User: The target is a STAS domain-containing protein from Ruegeria: MEINVIQHDGYAQLVVTGRIDSSTAPQFEGALIGQLDGATTSTLVDMTAVDFVSSAGLRVFLMGAKKVKGTAAQMILCAMNDNIRNVFKMSGFDRILSIADSLEDGVGQVSS

The starting nanobody, numbered sequentially like the target, is: EVQLVESGGGQVETGGSLRLSCQASGSTFSIRYMAWFRQRPGKEREFVATITGSGDGTTYGSSVKGRFTISRDNAKSTVYLQMNSLKPEDTAVYYCYAGLNDGSSWGQGTQVTVSS

Predicted structure:
């Protein structure tokens, strides 16, 4: 799994590549939760290249949502493939998390 | 509770190297992972590197991959950041971060200054 952070004017883009499973979820948590902790700008989680998310991975996104709750900063997930989108839908996490269909839509949401 | 203390910061010329250390104390069994973040002048804090509690998993930010290496000493509850081929844009306050079973902990930060 690879994680790249791109700092933009007004938001951070966290590009995740590969699998978010029980063996990689701790590294993903370190990057995501630390990025959100005390952040004043929103974070866009770019899932274009994510091909698997386990229950451990879903828990990290829940922790992220809790970290930004009540703050001015947002966490927005975007660009999930159909398999990943279905995992979030079947788990009910699409009702808890802010999800955009595409990277472009996600950028529009963190910039507004 | 976990307390983190960074050390090893300082001034170095472009192309030089530094090694940062972060020693954890307190309830260190509750640490699930450790990470380095940095805050460049006028910027938000940004991810640099993370290492799992087992030490088997590492991940790097794109700007430091291939130049920086995160490692740990299990016996000392210490995490290191070896920084090679340093550039002026690496100038920042570097923070140690620990993910805990309940919550998180930040160190105080250590200044790294890379002169041209």
């Amino acid at each position: 799994m690879e994680i790249n952070v791109i700092q933009h004017d007004g938001y951070a883009q966290l590009v995740v590549t590969g699998r978010i499973d029980s063996s990689t979820a701790p590294q993903f948590e370190g990057a995501l939760i630390g990025q959100l902790d005390g952040a004043t700008t929103s974070t866009l989680v770019d899932m274009t290249a994510v091909d698997f998310v386990s229950s451990a991975g879903l828990r990290v996104f829940l922790m992220g949502a809790k970290k930004v709750k009540g703050t001015a900063a947002q966490m927005i997930l975007c660009a999930m493939n159909d398999n990943i989108r279905n995992v979030f839908k079947m788990s009910g996490f699409d009702r808890i998390l802010s999800i955009a269909d595409s990277l472009e839509d996600g950028v529009g949401q963190v910039s507004s | 509770e976990v307390q983190l203390v960074e050390s090893g910061g300082g001034q170095v010329e472009t192309g030089g190297s530094l090694r940062l250390s972060c020693q954890a104390s307190g309830s260190t069994f509750s640490i699930r992972y450790m990470a380095w973040f940095r805050q460049r002048p006028g910027k938000e804090r940004e991810f640099v590197a993370t290492i799992t509690g087992s030490g088997d998993g590492t991940t790097y930010g794109s700007s430091v991959k291939g130049r920086f290496t995160i490692s740990r000493d299990n016996a000392k509850s210490t995490v290191y950041l070896q920084m090679n081929s340093l550039k002026p844009e690496d100038t920042a306050v570097y923070y140690c971060y620990a993910g805990l079973n309940d919550g998180s902990s930040w160190g105080q930060g250590t200044q790294v200054t890379v002169s041209s």

Advisor: All structures and outcomes here are computed predictions about the interface, not measurements.

User: The binder's Tyr33, in CDR1, rests against target Glu29 and Gly30. Does swapping tyrosine 33 to asparagine bring stronger predicted binding than the starting design's?

Advisor: No, predicted binding weakens sharply. No reliable bound arrangement emerges, perhaps because asparagine cannot cover the target helix as a ring does.

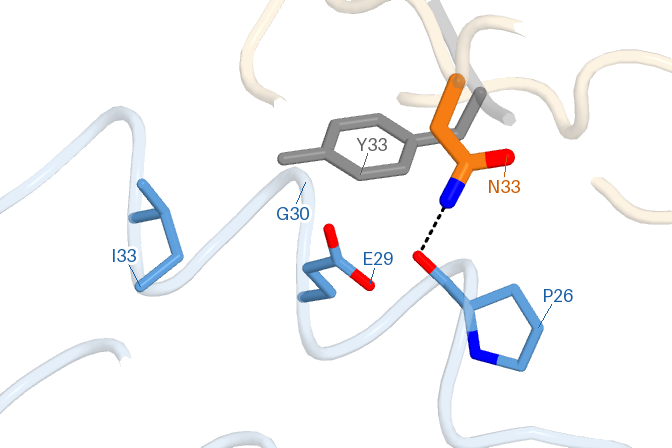
Tyrosine 33 (old side chain, gray) to asparagine (new, orange), with target Pro26, Glu29, Gly30 and Ile33 in blue. The close-ups each come from a single predicted structure, whose polar contacts are dashed; some don't hold up in repeat predictions, and the text doesn't count them.

User: If that same contact changes from tyrosine 33 to aspartate, which way would binding move?

Advisor: Far downward, the predictions say. The binder's placement is again uncertain. Besides losing the ring, it probably sets a negative charge against target Glu29.

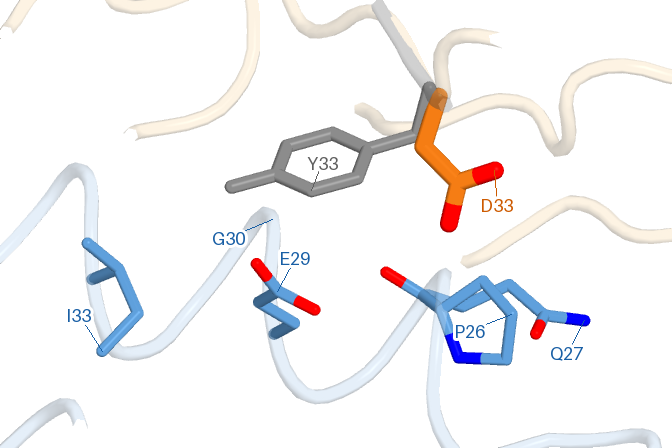
Tyrosine 33 to aspartate, overlaid on the earlier pose near target Glu29 and Gly30.

User: In CDR2, Thr50 touches target Gln27. Would you keep or drop threonine 50 to valine?

Advisor: Keep it; predicted binding improves, making this the running best. Valine still touches Gln27. It has a methyl where threonine has a hydroxyl, which probably makes it easier to bury.

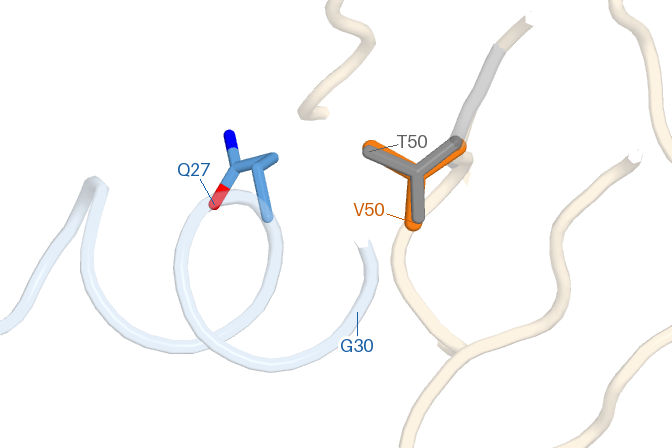
Threonine 50 to valine, with target Gln27 and Gly30.

User: Gly57 in CDR2 only grazes target Gln27. Is binding preserved with glycine 57 to isoleucine?

Advisor: No, it is predicted to fall. Isoleucine makes fuller contact with Gln27, so contacts alone don't explain the loss. The loop may need glycine's flexibility.

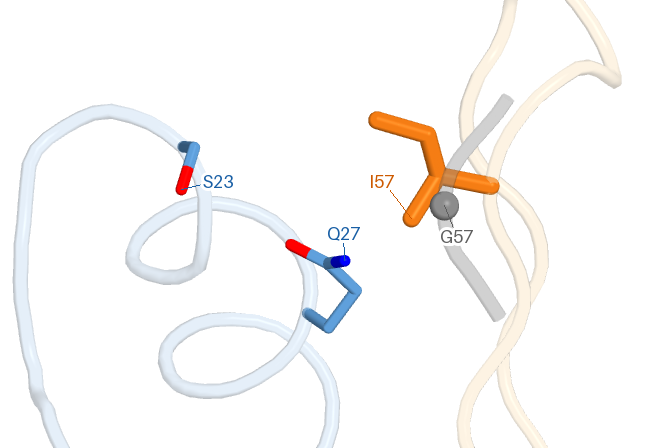
Glycine 57 to isoleucine, with target Ser23 and Gln27.

User: The binder's Val50 sits against target Gln27. Tell me what valine 50 to asparagine does to affinity.

Advisor: It greatly lowers predicted affinity. Asparagine meets target Gly30 instead. Binder Thr52 and Tyr97 gain contacts with target Pro26 and Asp37, but binder Phe47 loses its backbone hydrogen bond to target Gln35, and binder Ser62 leaves target Asn4. A polar amide here seems to unsettle the wider fit.

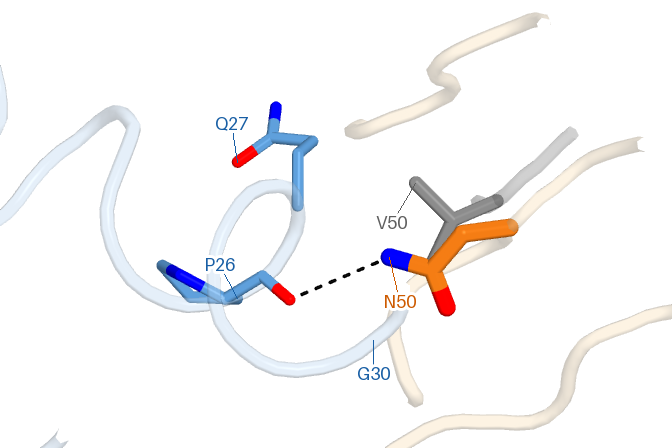
Valine 50 to asparagine, with target Pro26, Gln27 and Gly30.

User: Back at the ring lying on target Glu29 and Gly30, in which direction does tyrosine 33 to glutamine push binding?

Advisor: Steeply downward in the predictions, with no dependable docking. Glutamine is longer than asparagine, but length apparently cannot replace a broad, flat surface.

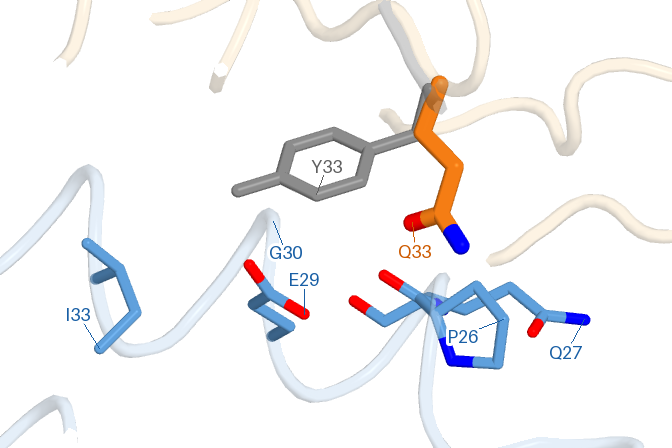
Tyrosine 33 to glutamine, overlaid on the earlier pose near target Glu29 and Gly30.

User: Arg32 in CDR1 forms a salt bridge with target Glu29. Does arginine 32 to serine bring stronger binding than the running best's?

Advisor: No, modelled binding weakens greatly. Serine makes no lasting target contact. Binder Tyr97 gains a hydrogen bond and contact with target Asp37, while binder Glu44 loses its hydrogen bond to target Thr40. The missing charge pair is the likeliest cause.

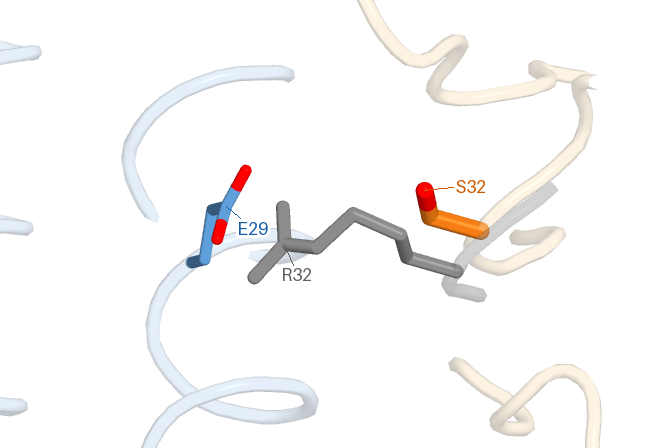
Arginine 32 to serine, with target Glu29.

User: Suppose the running best swaps tyrosine 33 to phenylalanine, where it meets target Glu29 and Gly30. Which way would binding move?

Advisor: Probably nowhere; predicted binding stays about level, and the running best keeps tyrosine. Phenylalanine touches the same residues, suggesting that the ring matters more than the hydroxyl in this design.

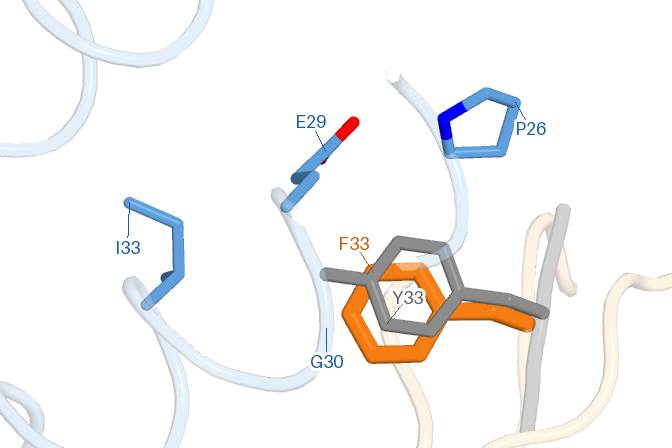
Tyrosine 33 to phenylalanine, with target Pro26, Glu29, Gly30 and Ile33.

User: Tyr97 in CDR3 lies against target Gly34. Would you keep or drop tyrosine 97 to lysine?

Advisor: Drop it; predicted binding suffers. Lysine hydrogen-bonds to the Gly34 backbone and touches target Asp37, and CDR2 gains contacts with target Pro26 and Gly30. However, binder Arg45 and Phe47 lose their backbone hydrogen bonds to target Gln35, and binder Trp106 leaves Gly34. Those losses may outweigh the gains.

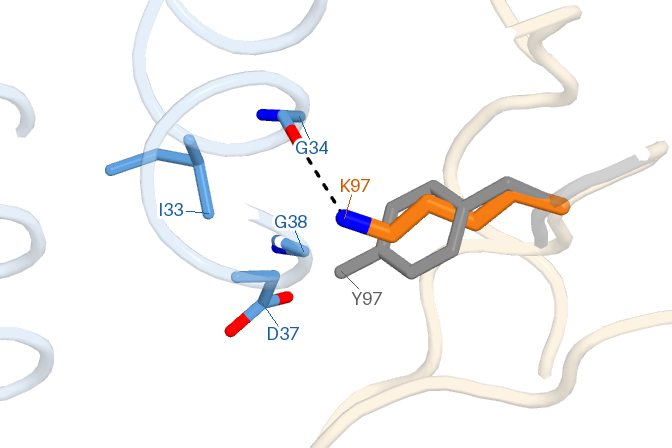
Tyrosine 97 to lysine, with the old binder overlaid on the new pose near target Gly34 and Asp37.

User: Is binding preserved with tyrosine 33 to lysine, replacing the ring beside target Glu29 and Gly30?

Advisor: No, computed binding is much reduced, and the binder has no convincing placement. Lysine could in principle pair with Glu29, but opposite charge seems a poor substitute for the ring.

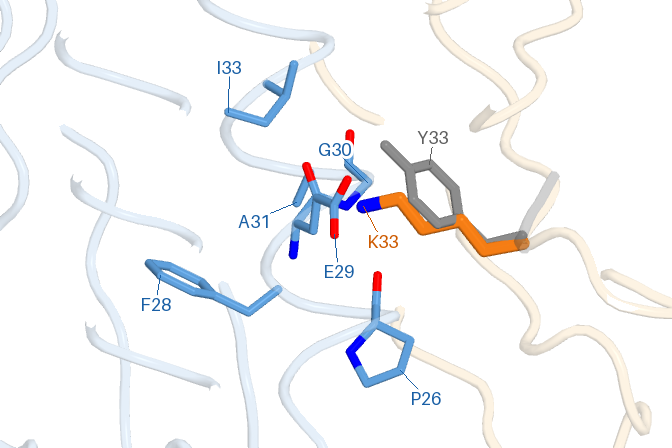
Tyrosine 33 to lysine, overlaid on the earlier pose near target Glu29 and Gly30.

User: Returning to the binder's contact with target Gly34, tell me what tyrosine 97 to arginine does to affinity.

Advisor: It raises predicted affinity, and this design, which retains Val50, becomes the running best. Arginine lies along target Ile33 and Gly34 and forms a salt bridge with target Asp37, despite the target's positive Lys67 nearby. Lysine carries the same charge, so arginine's longer reach and flat, branched tip probably make the difference.

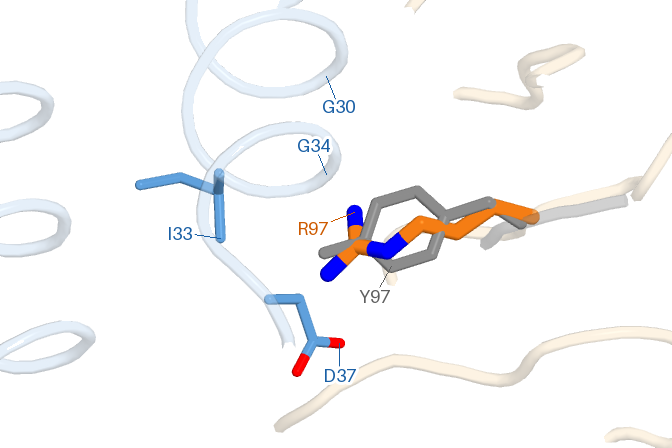
Tyrosine 97 to arginine, with target Gly30, Ile33, Gly34 and Asp37.

User: The binder's Gly57 still just brushes target Gln27. In which direction does glycine 57 to isoleucine push binding now?

Advisor: Downward again, as modelled. Isoleucine rests on Gln27 as before, which suggests a local cost that the swap at binder position 97 doesn't remove.

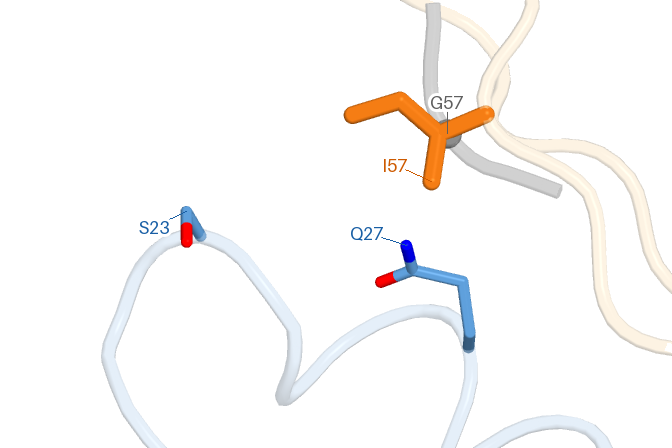
Glycine 57 to isoleucine, beside target Ser23 and Gln27.

User: At that same glancing contact, does glycine 57 to valine give stronger binding than the running best's?

Advisor: No, predicted binding weakens, although valine also leans on target Gln27. Both replacements branch close to the backbone and may restrict a loop shape that glycine allows.

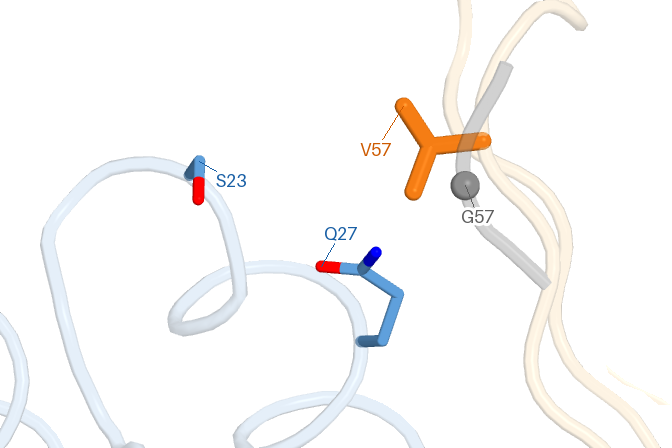
Glycine 57 to valine, with target Ser23 and Gln27.

User: The binder's Tyr33 still covers target Glu29 and Gly30. If the running best now swaps tyrosine 33 to phenylalanine, where would binding go?

Advisor: Far downward, according to the predictions. The binder shifts, and the ring leaves Glu29 to touch target Gly30, Ile33 and Gly34. CDR2 gains contacts with target Pro26, Gly30 and Ala31, but binder Arg45 and Phe47 lose their backbone hydrogen bonds to target Gln35, and Phe47 leaves Ala31. With Arg97 in the binder, the hydroxyl may help hold the ring in place. A neutral swap in one design can be costly in another.

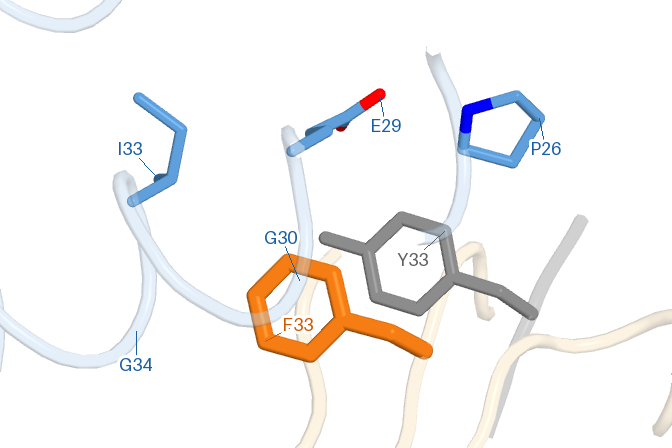
Tyrosine 33 to phenylalanine, with target Glu29, Gly30, Ile33 and Gly34.

User: For that same tyrosine on target Glu29 and Gly30, would you now keep or drop tyrosine 33 to glutamine?

Advisor: Drop it; expected binding suffers badly. Again no trustworthy complex emerges, consistent with a need for the ring in both settings.

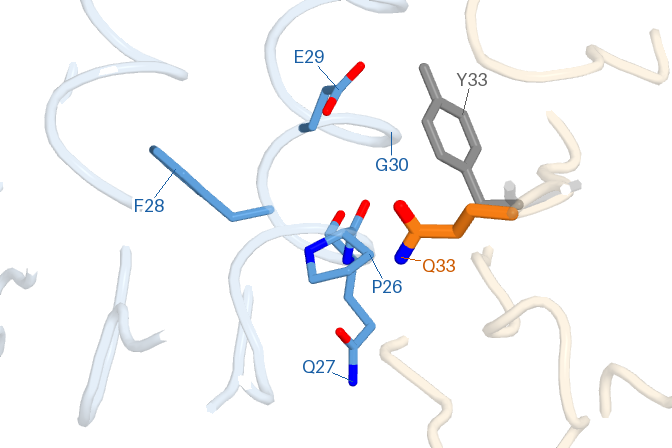
Tyrosine 33 to glutamine, laid onto the earlier pose beside target Glu29 and Gly30.

User: The binder's Val50 still contacts target Gln27. Is binding preserved with valine 50 to proline?

Advisor: No, predicted binding is greatly reduced, and the binder's position is unclear. Proline is nonpolar, but it constrains the backbone and lacks an amide hydrogen, so it may distort the start of CDR2.

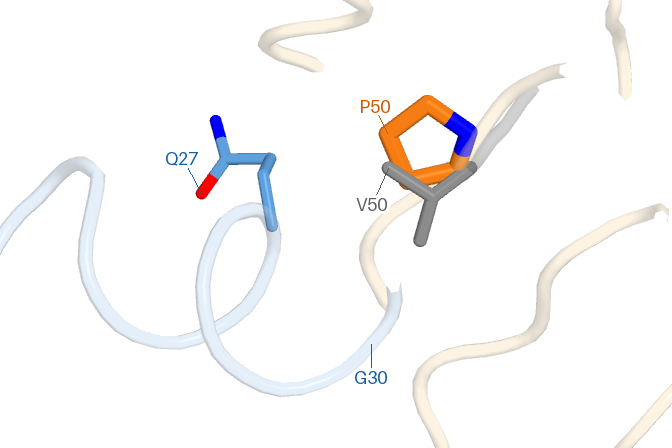
Valine 50 to proline, overlaid on the earlier pose near target Gln27 and Gly30.

User: Thr59 in CDR2 touches target Ile3. Tell me what threonine 59 to methionine does to affinity.

Advisor: It raises predicted affinity, giving a new running best. Methionine keeps the Ile3 contact and also reaches target Met1 and Gln27. Its long, flexible, nonpolar side chain probably fills space between the target's N-terminal stretch and helix.

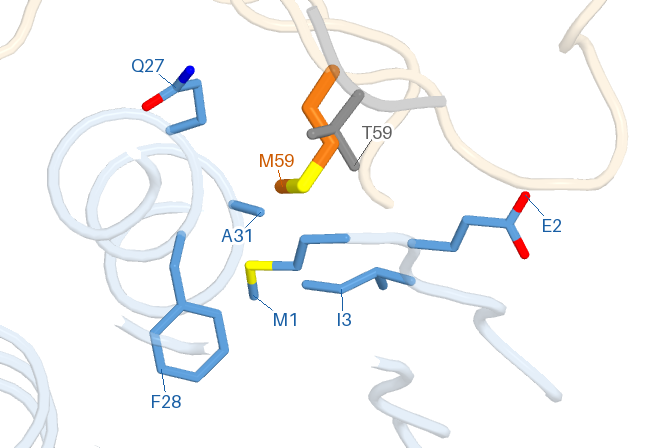
Threonine 59 to methionine, with target Met1, Ile3 and Gln27.

User: Which design is best overall, and what does this target want from a binder?

Advisor: The best combines threonine 50 to valine, tyrosine 97 to arginine and threonine 59 to methionine. Its predicted binding is far better than the starting design's, and its interface is confidently modelled.

Its sequence is: EVQLVESGGGQVETGGSLRLSCQASGSTFSIRYMAWFRQRPGKEREFVAVITGSGDGTMYGSSVKGRFTISRDNAKSTVYLQMNSLKPEDTAVYYCRAGLNDGSSWGQGTQVTVSS

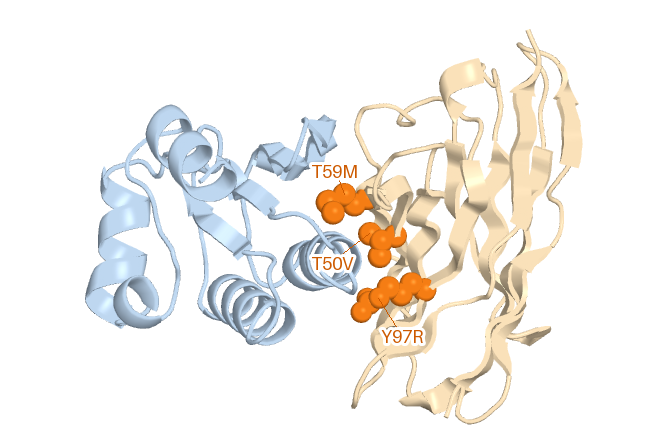
The whole final complex, with the target pale blue, the binder pale orange and the side chains that differ from the start as orange spheres.

The predictions favor arginines at binder positions 32 and 97, paired with target Glu29 and Asp37, and tyrosine at 33, lying over target Glu29 and Gly30. In CDR2 they favor compact, nonpolar valine at 50, glycine at 57 and a long nonpolar side chain, methionine, at 59.

The framework also carries the modelled interface, though no swap tests it directly. Its Phe37 and Phe47 cover the target helix around Ala31, while its Glu44, Ser62, Lys65 and Trp106 meet target Thr40, Ile3, Glu2 and Asp37, respectively.

The predictions argue against serine at binder position 32, asparagine or proline at 50, branched residues at 57, lysine at 97, and replacing Tyr33, even with phenylalanine once Arg97 is present. They also disfavor gaining contacts at the cost of the framework's backbone hydrogen bonds to target Gln35.